# Antibody replacements at a tyrosine-bearing surface of a RelE/ParE toxin

An exposed loop tyrosine marked the binding site on the target, a type II toxin-antitoxin system RelE/ParE family toxin from Capnocytophaga. The starting antibody Fv met this ring with its heavy chain, while its light chain covered neighbouring hydrophobic and basic residues.

Target sequence: MHKQIIWAPKAELEYLSTLDFWIEHNKSSTYSQKIITEVEAAEKRIIQFPFSNPVVYQTSQKEIRRVIILYNFSLFYEIFPDRIEIVFFFDNRDNPEKLIF

Starting Fv: VH: QVQLQESGPGLVKPSETLSLTCTVSGYSSIDDLYVGWIRQPPGKGLEWIGSIYGDGSTNYNPSLKTRVTISVDTSKNQFSLKLSSVTAADTAVYYCARDGGYDDDGEYVSSYVFAIWGQGTMVTVSS VL: QSALTQPPSASGSPGQSVTISCTGTSSDVWFWLVVSWYQQHPGKAPKLMIYENNKRPSGVPDRFSGSKSGNTASLTVSGLQAEDEADYYCSSEANFTTLVFGGGTKLTVL

Here is the predicted structure of the unmutated complex.
């Protein structure tokens, strides 16, 4: 059964906010376009090899894996029987205490 | 196949600035090139100095952060390391290494993984 | 992980298996240990042997394997050969922005 990627609302908001930030900061869309390209490539790899990326957070109910994007961002995702959910998009230079799974 | 080569003075006087260059060649399908600098004092272990990333940002070892600058000249495929106010404790072999990216077989290698290393250059801090 | 602890030495006879440990002390509650392993022969640059705990780069023999259990990563060298005599370093990100190396393990082939 092929899995679909679903973005949690908070993850999607952080992703779009990050794209907007870098457009305004750089006065150019070039870096944000790189982020988009790399996120799409990462999504394809996650669909193809969902268990290949390291587990970085685990409880009895949750297992969260991480993919690094352009060295400065992380996608955090959880695998379900019918889907893969992106639970967080994170700038690695930000306060790690913001990561609440 | 990516190759990295360190160059710079082998001898630096105390209190001066150590300055090294890493020249990168032989790559074919990499849009951005990311480099880490690692050093090894004689007979001792490896110490990460810092890395430079695709958005132009740098991360430095906190113990060295006030003295280190890493920069890039993309037109020359060269990365630079500057370490100010050196002492004898900065005597070491200095390596540059490719930080992350895709390997020669197209496999993605994550950040903080150094798949390709230069040969290293010895820098001695002495009067 | 703010520090990585390795035994200073390990040894084995040709054909045996040897395991080198790398134990982290977490500086962040939610970071798990994710480790790379490097082999270094005298006078040479380090060579990447294992990344992301258990992945082997192209050209590394399958007798080198990595694993993780809790906050301890392990490098296992099976079918030990004389050329495996070297120093072995683990590394991990300490947090999202810093990297640490373990102190190194000298592997001796008896």
């Amino acid at each position: 059964m092929h899995k679909q990627i679903i973005w949690a609302p908070k993850a999607e908001l952080e992703y779009l906010s990050t794209l907007d930030f870098w457009i305004e900061h750089n006065k150019s869309s070039t870096y944000s376009q790189k982020i988009i390209t790399e996120v799409e490539a990462a999504e394809k790899r996650i669909i193809q090899f969902p268990f290949s990326n390291p587990v970085v957070y685990q409880t009895s109910q949750k297992e969260i894996r991480r993919v690094i994007i352009l060295y400065n961002f992380s996608l955090f995702y959880e695998i379900f029987p019918d889907r893969i959910e992106i639970v967080f998009f994170f700038d690695n230079r930000d306060n790690p205490e913001k990561l609440i799974f | 196949q990516v190759q990295l080569q360190e160059s710079g003075p082998g001898l630096v006087k105390p209190s001066e600035t150590l300055s090294l260059t890493c020249t990168v060649s032989g790559y074919s399908s990499i849009d951005d090139l990311y480099v880490g600098w690692i050093r090894q004092p004689p007979g001792k272990g490896l110490e990460w100095i810092g890395s430079i990333y695709g958005d132009g940002s740098t991360n430095y070892n906190p113990s060295l952060k006030t003295r280190v600058t890493i920069s890039v000249d993309t037109s020359k495929n060269q990365f630079s390391l500057k370490l100010s106010s050196v002492t004898a404790a900065d005597t070491a072999v200095y390596y540059c290494a490719r930080d992350g990216g895709y390997d020669d077989d197209g496999e993605y290698v994550s950040s903080y993984v150094f798949a390709i290393w230069g040969q290293g250059t010895m820098v001695t801090v002495s009067s | 992980q703010s520090a990585l602890t390795q035994p200073p030495s390990a040894s084995g006879s040709p054909g045996q298996s040897v395991t080198i440990s790398c134990t982290g002390t977490s500086s962040d509650v939610w970071f798990w240990l994710v480790v790379s392993w490097y082999q270094q022969h005298p006078g040479k640059a380090p060579k990447l042997m294992i990344y992301e705990n258990n992945k082997r780069p192209s050209g590394v023999p399958d007798r080198f394997s990595g694993s993780k259990s809790g906050n301890t990563a392990s490098l296992t060298v099976s079918g030990l050969q004389a050329e495996d005599e070297a120093d072995y370093y683990c590394s991990s990100e300490a947090n999202f922005t810093t990297l640490v190396f373990g102190g190194g393990t000298k592997l001796t082939v008896l």

All structures and outcomes came from computed models and their interface scores, and none was measured experimentally. Numbering runs sequentially along each chain. Antibody residues are labelled heavy or light, and unlabelled residues belong to the target. Each trial was built on and compared with the working design, the best one up to that point.

## 1. Heavy 109, 110 and 113

Heavy p.Val109Ile, p.Ser110Asn and p.Val113Thr, in CDR-H3, were together predicted to be beneficial and entered the working design. Heavy Ser110 had only grazed Ile68, whereas asparagine lay against Val67 and Ile68 and hydrogen-bonded to the Ile68 backbone. Heavy Tyr108 also gained contact with Arg45. Heavy positions 109 and 113 made no consistent contact before or after. The longer amide plausibly helped by reaching the target strand, although it was not tested alone.

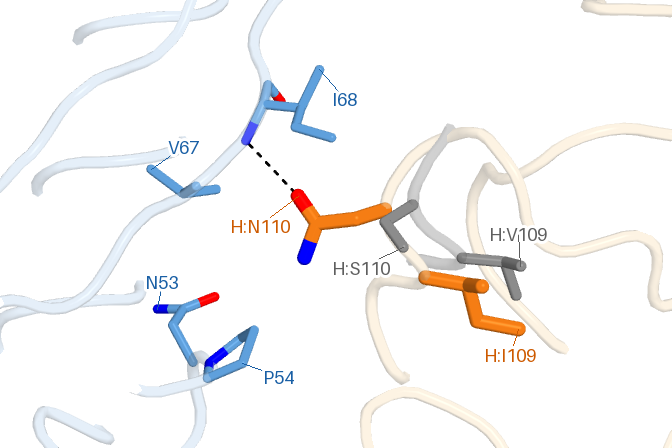
Heavy p.Ser110Asn and p.Val109Ile near Asn53, Pro54, Val67 and Ile68, with old side chains gray, new ones orange and target residues blue. Each close-up shows one of several predicted models, with close polar atoms joined by dashes; the text goes by what most predictions agree on, which may be fewer bonds.

## 2. Light 52

Light p.Glu52Met, in CDR-L2, was far inferior by the score and was discarded. Both side chains rested against Pro54, but heavy Tyr102 lost a hydrogen bond to Arg45, and heavy Tyr108 and Asn110 lost theirs to the Ile68 backbone. The glutamate may therefore have helped position CDR-H3.

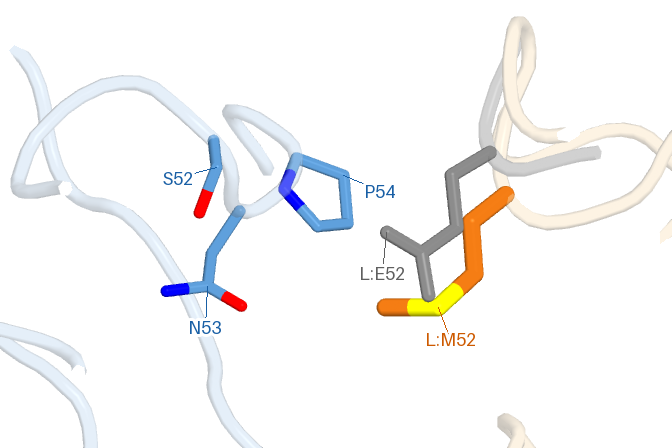
Light p.Glu52Met beside Ser52, Asn53 and Pro54.

## 3. Heavy 55

Heavy p.Asp55Ser, in CDR-H2, was predicted to stabilize the complex and was retained. The aspartate, salt-bridged to Arg93 in the starting model, by now only brushed Tyr31, and serine brushed Lys34. Heavy Tyr53 gained contact with Lys34 and heavy Asp99 hydrogen-bonded to Tyr71, while heavy Tyr108 lost its bond to the Ile68 backbone. Removing an unpaired charge may have let the loops settle better.

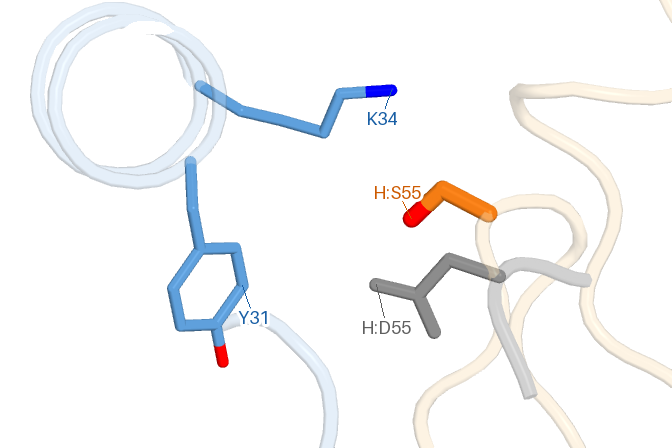
Heavy p.Asp55Ser near Tyr31 and Lys34.

## 4. Heavy 57 and 59

Heavy p.Ser57Ile and p.Asn59Ala, in CDR-H2, were superior by the score and were carried forward. Both original residues had been marginal contacts near Asn72. Isoleucine now nestled against Tyr31 and Leu70, and alanine against Tyr71, although heavy Tyr53 and Asp99 lost packing with that ring. Nonpolar side chains appeared to suit this aromatic and aliphatic patch.

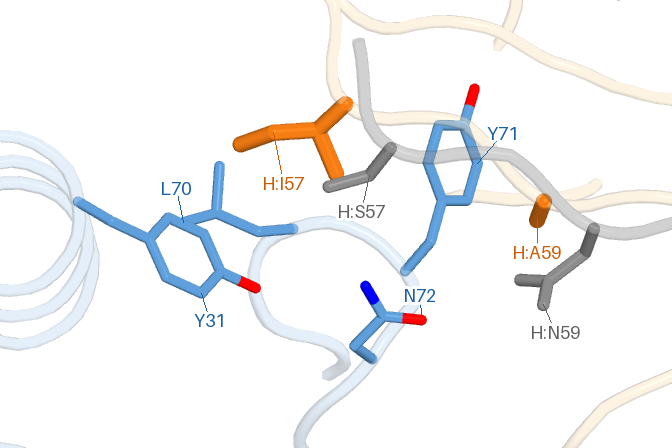
Heavy p.Ser57Ile and p.Asn59Ala with Tyr31, Leu70, Tyr71 and Asn72.

## 5. Light 32, 93 and 97

Light p.Trp32Leu, p.Glu93Asp and p.Thr97Leu were predicted to be deleterious and were dropped. In CDR-L1, light Leu32 kept the Val56 contact and added a backbone-to-backbone hydrogen bond. In CDR-L3, light Asp93 preserved the Arg66 salt bridge, and light Leu97 reached Asn92 as well as Arg93. These contacts did not explain the decline.

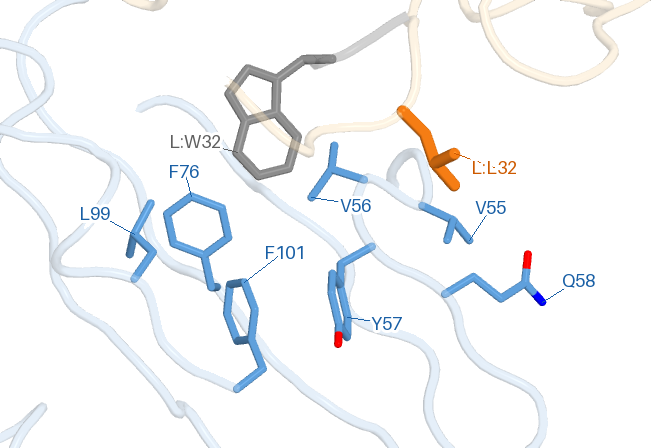
Light p.Trp32Leu near Val55, Val56 and Tyr57.

## 6. Heavy 59

Heavy p.Ala59Asn, a reversion, was predicted to be neutral, and alanine stayed. Asparagine exchanged the Tyr71 contact for a hydrogen bond to Asn72. Heavy Tyr53 and Asp99 regained packing with Tyr71, while light Thr97 left Arg93. Since either residue served here, the gain in trial 4 probably came from heavy Ile57.

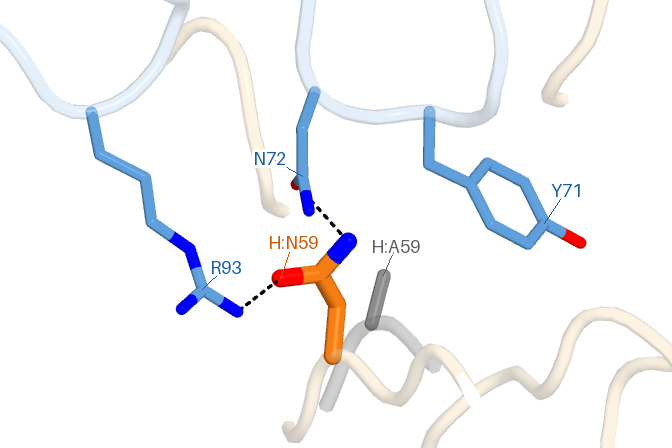
Heavy p.Ala59Asn with Tyr71, Asn72 and Arg93.

## 7. Heavy 111 and light 93

Heavy p.Ser111Asp with light p.Glu93Gln was predicted to be strongly deleterious and was not kept. No reliable binding arrangement emerged. Heavy Ser111 had sat against Ile68 and Tyr71, where a carboxylate would probably be costly to bury, and glutamine lacked the charge that had paired light Glu93 with Arg66. Either replacement could have been responsible.

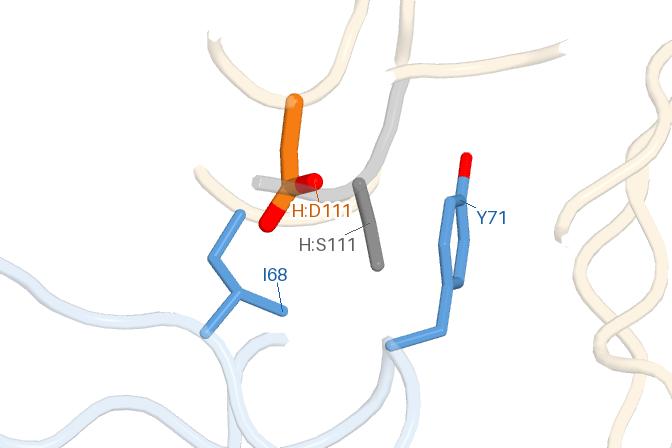
Heavy p.Ser111Asp beside Ile68 and Tyr71.

## 8. Heavy 34 and 51

Heavy p.Tyr34Ser and p.Ser51Leu were markedly inferior by the score and were rejected. Both original residues, in CDR-H1 and CDR-H2 respectively, had bordered Tyr71. Heavy Leu51 still did, but heavy Ser34 made no lasting contact, and light Thr97 lost Arg93. Added bulk on one side apparently did not make up for a missing ring on the other.

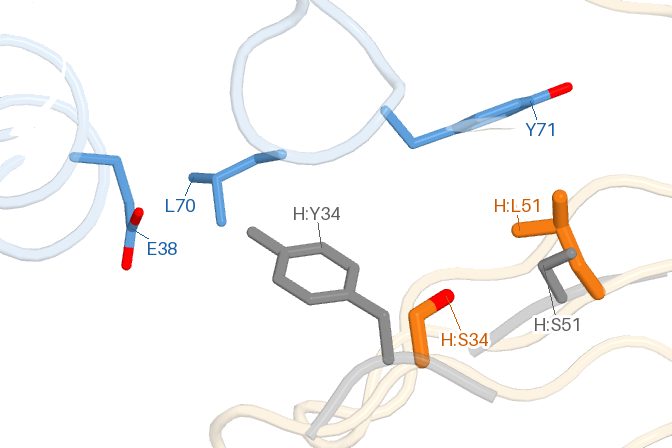
Heavy p.Tyr34Ser and p.Ser51Leu near Glu38, Leu70 and Tyr71.

## 9. Heavy 108

Heavy p.Tyr108Arg, in CDR-H3, was predicted to destabilize the complex and was set aside. The tyrosine had leaned on Arg45, whereas arginine merely skimmed Tyr71, perhaps repelled by the like charge of Arg45. The antibody shifted: heavy Tyr112 gained hydrogen bonds to Asn92 and the Tyr71 backbone, but heavy Ser51 lost Tyr71, and heavy Ile57 lost Tyr31 and Leu70.

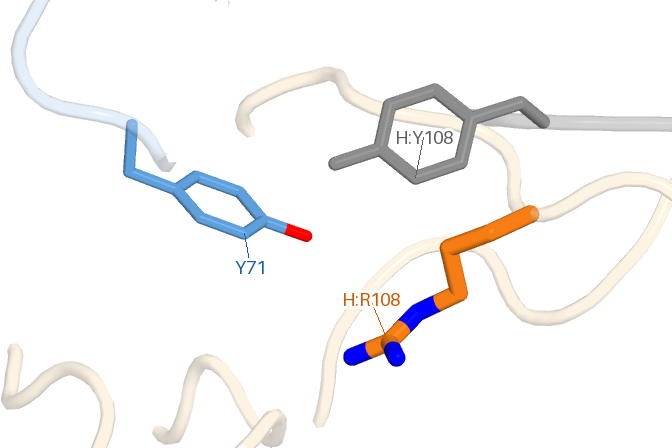
Heavy p.Tyr108Arg near Tyr71, with the old binder superposed on the new pose.

## 10. Heavy 57 and 99, light 30

Heavy p.Ile57Tyr and p.Asp99Met with light p.Trp30Lys were far inferior by the score, leaving the working design unchanged. The variant could not be placed with confidence. Heavy Ile57 had covered Tyr31 and Leu70, heavy Asp99 had hydrogen-bonded to Tyr71, and light Trp30 had covered Pro96 and Leu99. Crowding, a lost hydrogen bond or a charge on nonpolar surface could each have contributed.

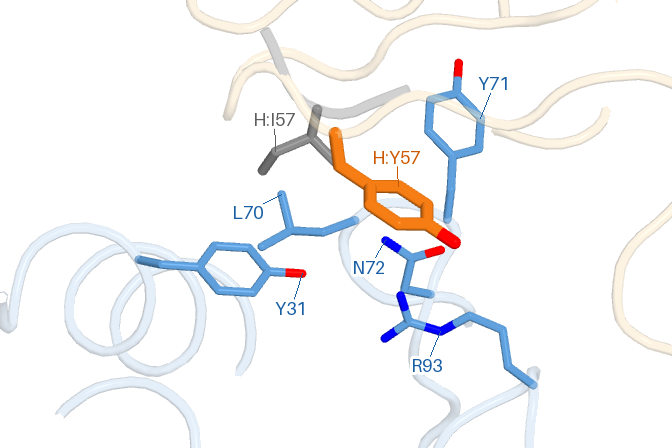
Heavy p.Ile57Tyr, superposed on the earlier pose, near Tyr31, Leu70 and Tyr71.

## 11. Heavy 51

Heavy p.Ser51Glu was predicted to destabilize the complex severely and was discarded. Serine had lain against Tyr71, and this replacement alone left the binding mode uncertain. Together with the leucine variant in trial 8, the result suggested little room beside the ring, particularly for a charge.

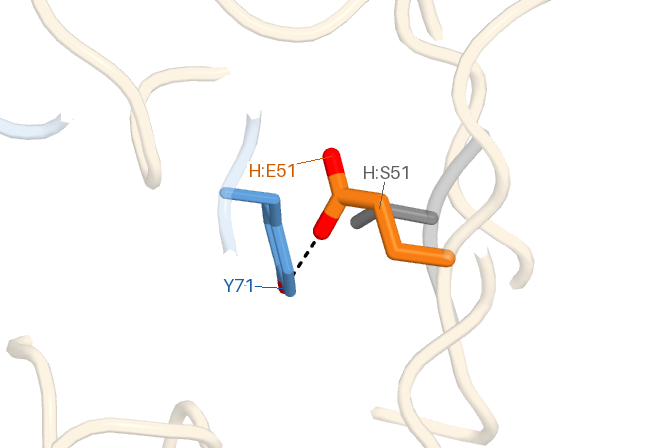
Heavy p.Ser51Glu beside Tyr71.

## 12. Heavy 34, 52 and 112

Heavy p.Tyr34Val, p.Ile52Glu and p.Tyr112Ala were predicted to be highly deleterious and were not adopted. No dependable model of the complex resulted. Heavy Tyr34 and Tyr112 had both flanked Tyr71, the latter also meeting Ile68, while heavy Ile52 had been peripheral to the ring. Removing both aromatic walls was a plausible cause, though the new charge may also have mattered.

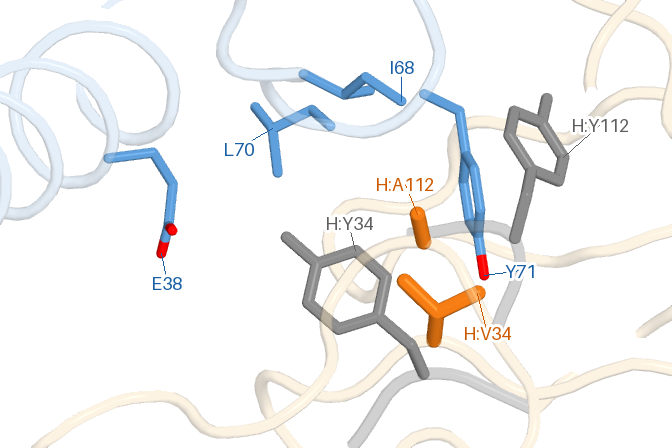
Heavy p.Tyr34Val and p.Tyr112Ala, superposed on the earlier pose, near Ile68, Leu70 and Tyr71.

## 13. Light 30

Light p.Trp30Met, in CDR-L1, was equivalent by the score, and tryptophan remained. The indole had rested on Pro96 and Leu99, whereas methionine found no steady partner. That contact thus appeared to contribute little despite the size of the side chain.

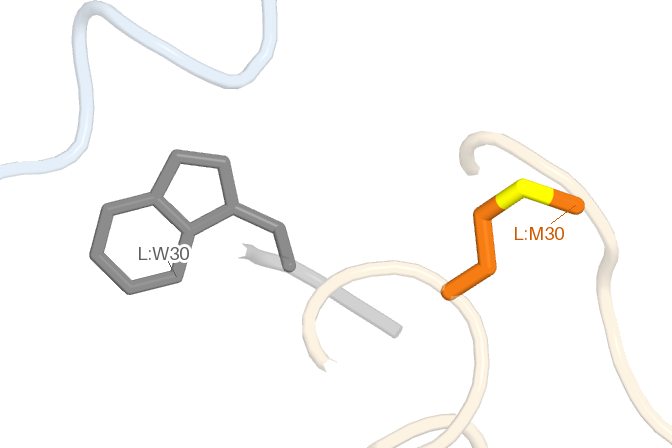
Light p.Trp30Met, with the old binder superposed on the new pose and no target residue close enough to draw.

## 14. Heavy 53, 99 and 108

Heavy p.Tyr53Lys, p.Asp99Asn and p.Tyr108Phe were greatly inferior by the score and were dropped. The original residues had engaged Leu70, Tyr71 and Arg45, respectively, and the variant had no well-defined placement. Lysine may have suited Leu70 poorly, and an amide accepts hydrogen bonds less strongly than a carboxylate, but the effects could not be separated.

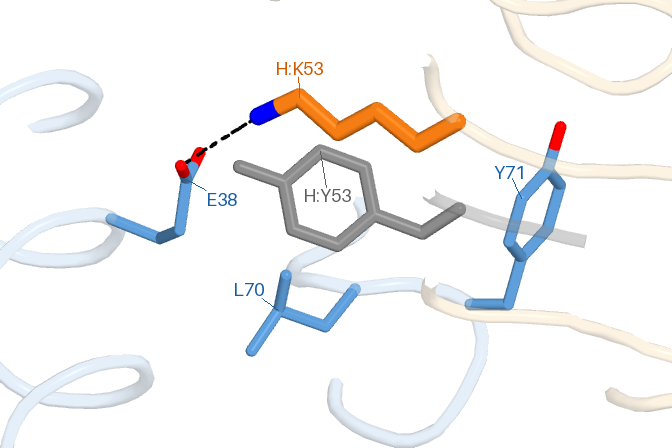
Heavy p.Tyr53Lys near Glu38, Leu70 and Tyr71.

## 15. Heavy 34 and 55

Heavy p.Tyr34Phe and p.Ser55Asn were predicted to be strongly deleterious and were rejected. Heavy Phe34 still met Tyr71, and heavy Asn55, like serine, only grazed Lys34. Light Trp30 lost Pro96, but trial 13 had tolerated that loss. The contacts left the outcome unexplained, and either the missing tyrosine hydroxyl or the larger amide may have mattered.

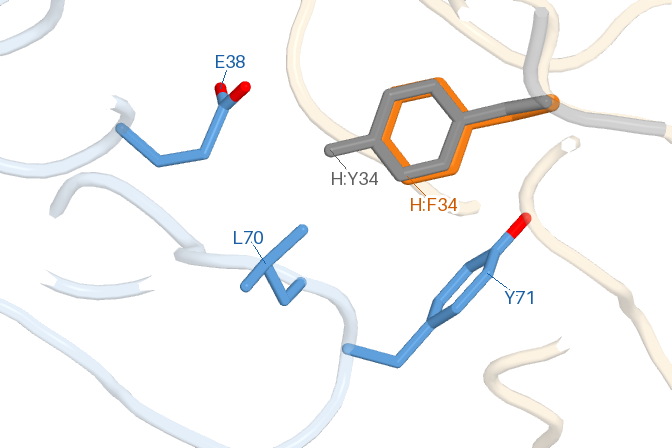
Heavy p.Tyr34Phe near Glu38, Leu70 and Tyr71.

## 16. Heavy 108, 111 and 112

Heavy p.Tyr108Thr, p.Ser111Phe and p.Tyr112Ile were predicted to destabilize the complex substantially and were not retained. Heavy Thr108 scarcely reached Arg45. Heavy positions 111 and 112 both lost Tyr71, with phenylalanine keeping Ile68 and isoleucine only brushing it, and heavy Ile57 lost Leu70. The fit of CDR-H3 seemed to depend on shape more than on hydrophobicity.

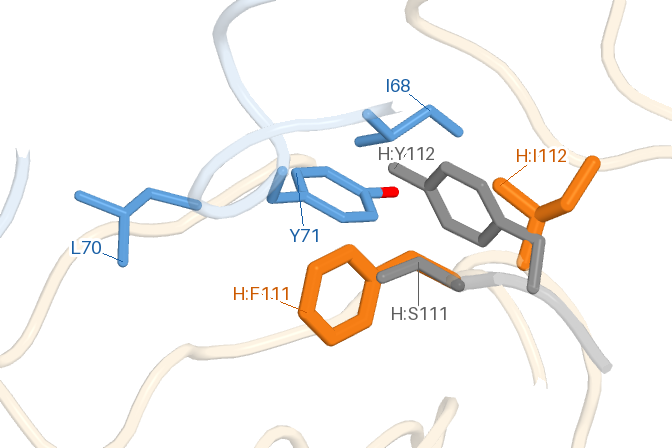
Heavy p.Ser111Phe and p.Tyr112Ile with Ile68, Leu70 and Tyr71.

## 17. Heavy 57 and 58, light 96

Heavy p.Ile57Leu and p.Thr58His with light p.Phe96Ile were far inferior by the score and were discarded. Heavy Leu57 preserved the Tyr31 and Leu70 contacts, and heavy position 58 stayed marginal to Asn72. Light Phe96, in CDR-L3, had filled a pocket formed by Arg66, Phe76, Phe90, Asn92, Pro96 and Leu99, of which isoleucine reached only Phe90 and Asn92. Heavy Asp99 gained packing with Tyr71, but heavy Asn110 lost its Ile68 backbone bond and light Thr97 lost Arg93. The underfilled pocket was the likeliest cause, though it was not isolated.

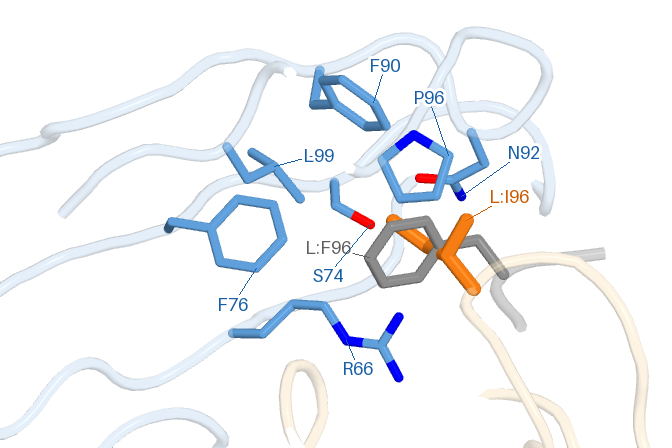
Light p.Phe96Ile among Arg66, Phe76, Phe90, Asn92, Pro96 and Leu99.

## The resulting design and the preferences of the site

The best design was that of trial 4, carrying heavy p.Asp55Ser, p.Ser57Ile, p.Asn59Ala, p.Val109Ile, p.Ser110Asn and p.Val113Thr with an unchanged light chain. It was far superior to the starting Fv by the score, and its interface was modelled with confidence.

Final Fv: VH: QVQLQESGPGLVKPSETLSLTCTVSGYSSIDDLYVGWIRQPPGKGLEWIGSIYGSGITAYNPSLKTRVTISVDTSKNQFSLKLSSVTAADTAVYYCARDGGYDDDGEYINSYTFAIWGQGTMVTVSS VL: QSALTQPPSASGSPGQSVTISCTGTSSDVWFWLVVSWYQQHPGKAPKLMIYENNKRPSGVPDRFSGSKSGNTASLTVSGLQAEDEADYYCSSEANFTTLVFGGGTKLTVL

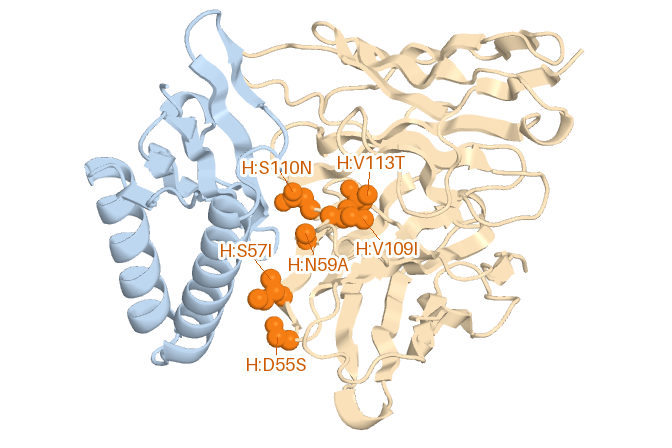
The final complex, with the target pale blue, the binder pale orange and side chains differing from the start as orange spheres.

The predictions favored a close enclosure of Tyr71, with tyrosines at heavy 34 and 112, small uncharged residues at heavy 51 and 111, and heavy Asp99 as a hydrogen-bond partner. Around it, they favored isoleucine at heavy 57 against Tyr31 and Leu70, serine over aspartate at heavy 55, tyrosine at heavy 108 against Arg45, and heavy Asn110 bonding to Asn53 and the Ile68 backbone. In the light chain they favored Glu52 beside Pro54, Glu93 paired with Arg66, and the ring of light Phe96 in its pocket. Many of these preferences rested on combined replacements, while heavy 59 and light 30 each tolerated an alternative.

The predictions argued against added charge or bulk beside Tyr71, stripping away the rings around it, a positive charge facing Arg45, and trading light Glu52 for a nonpolar residue.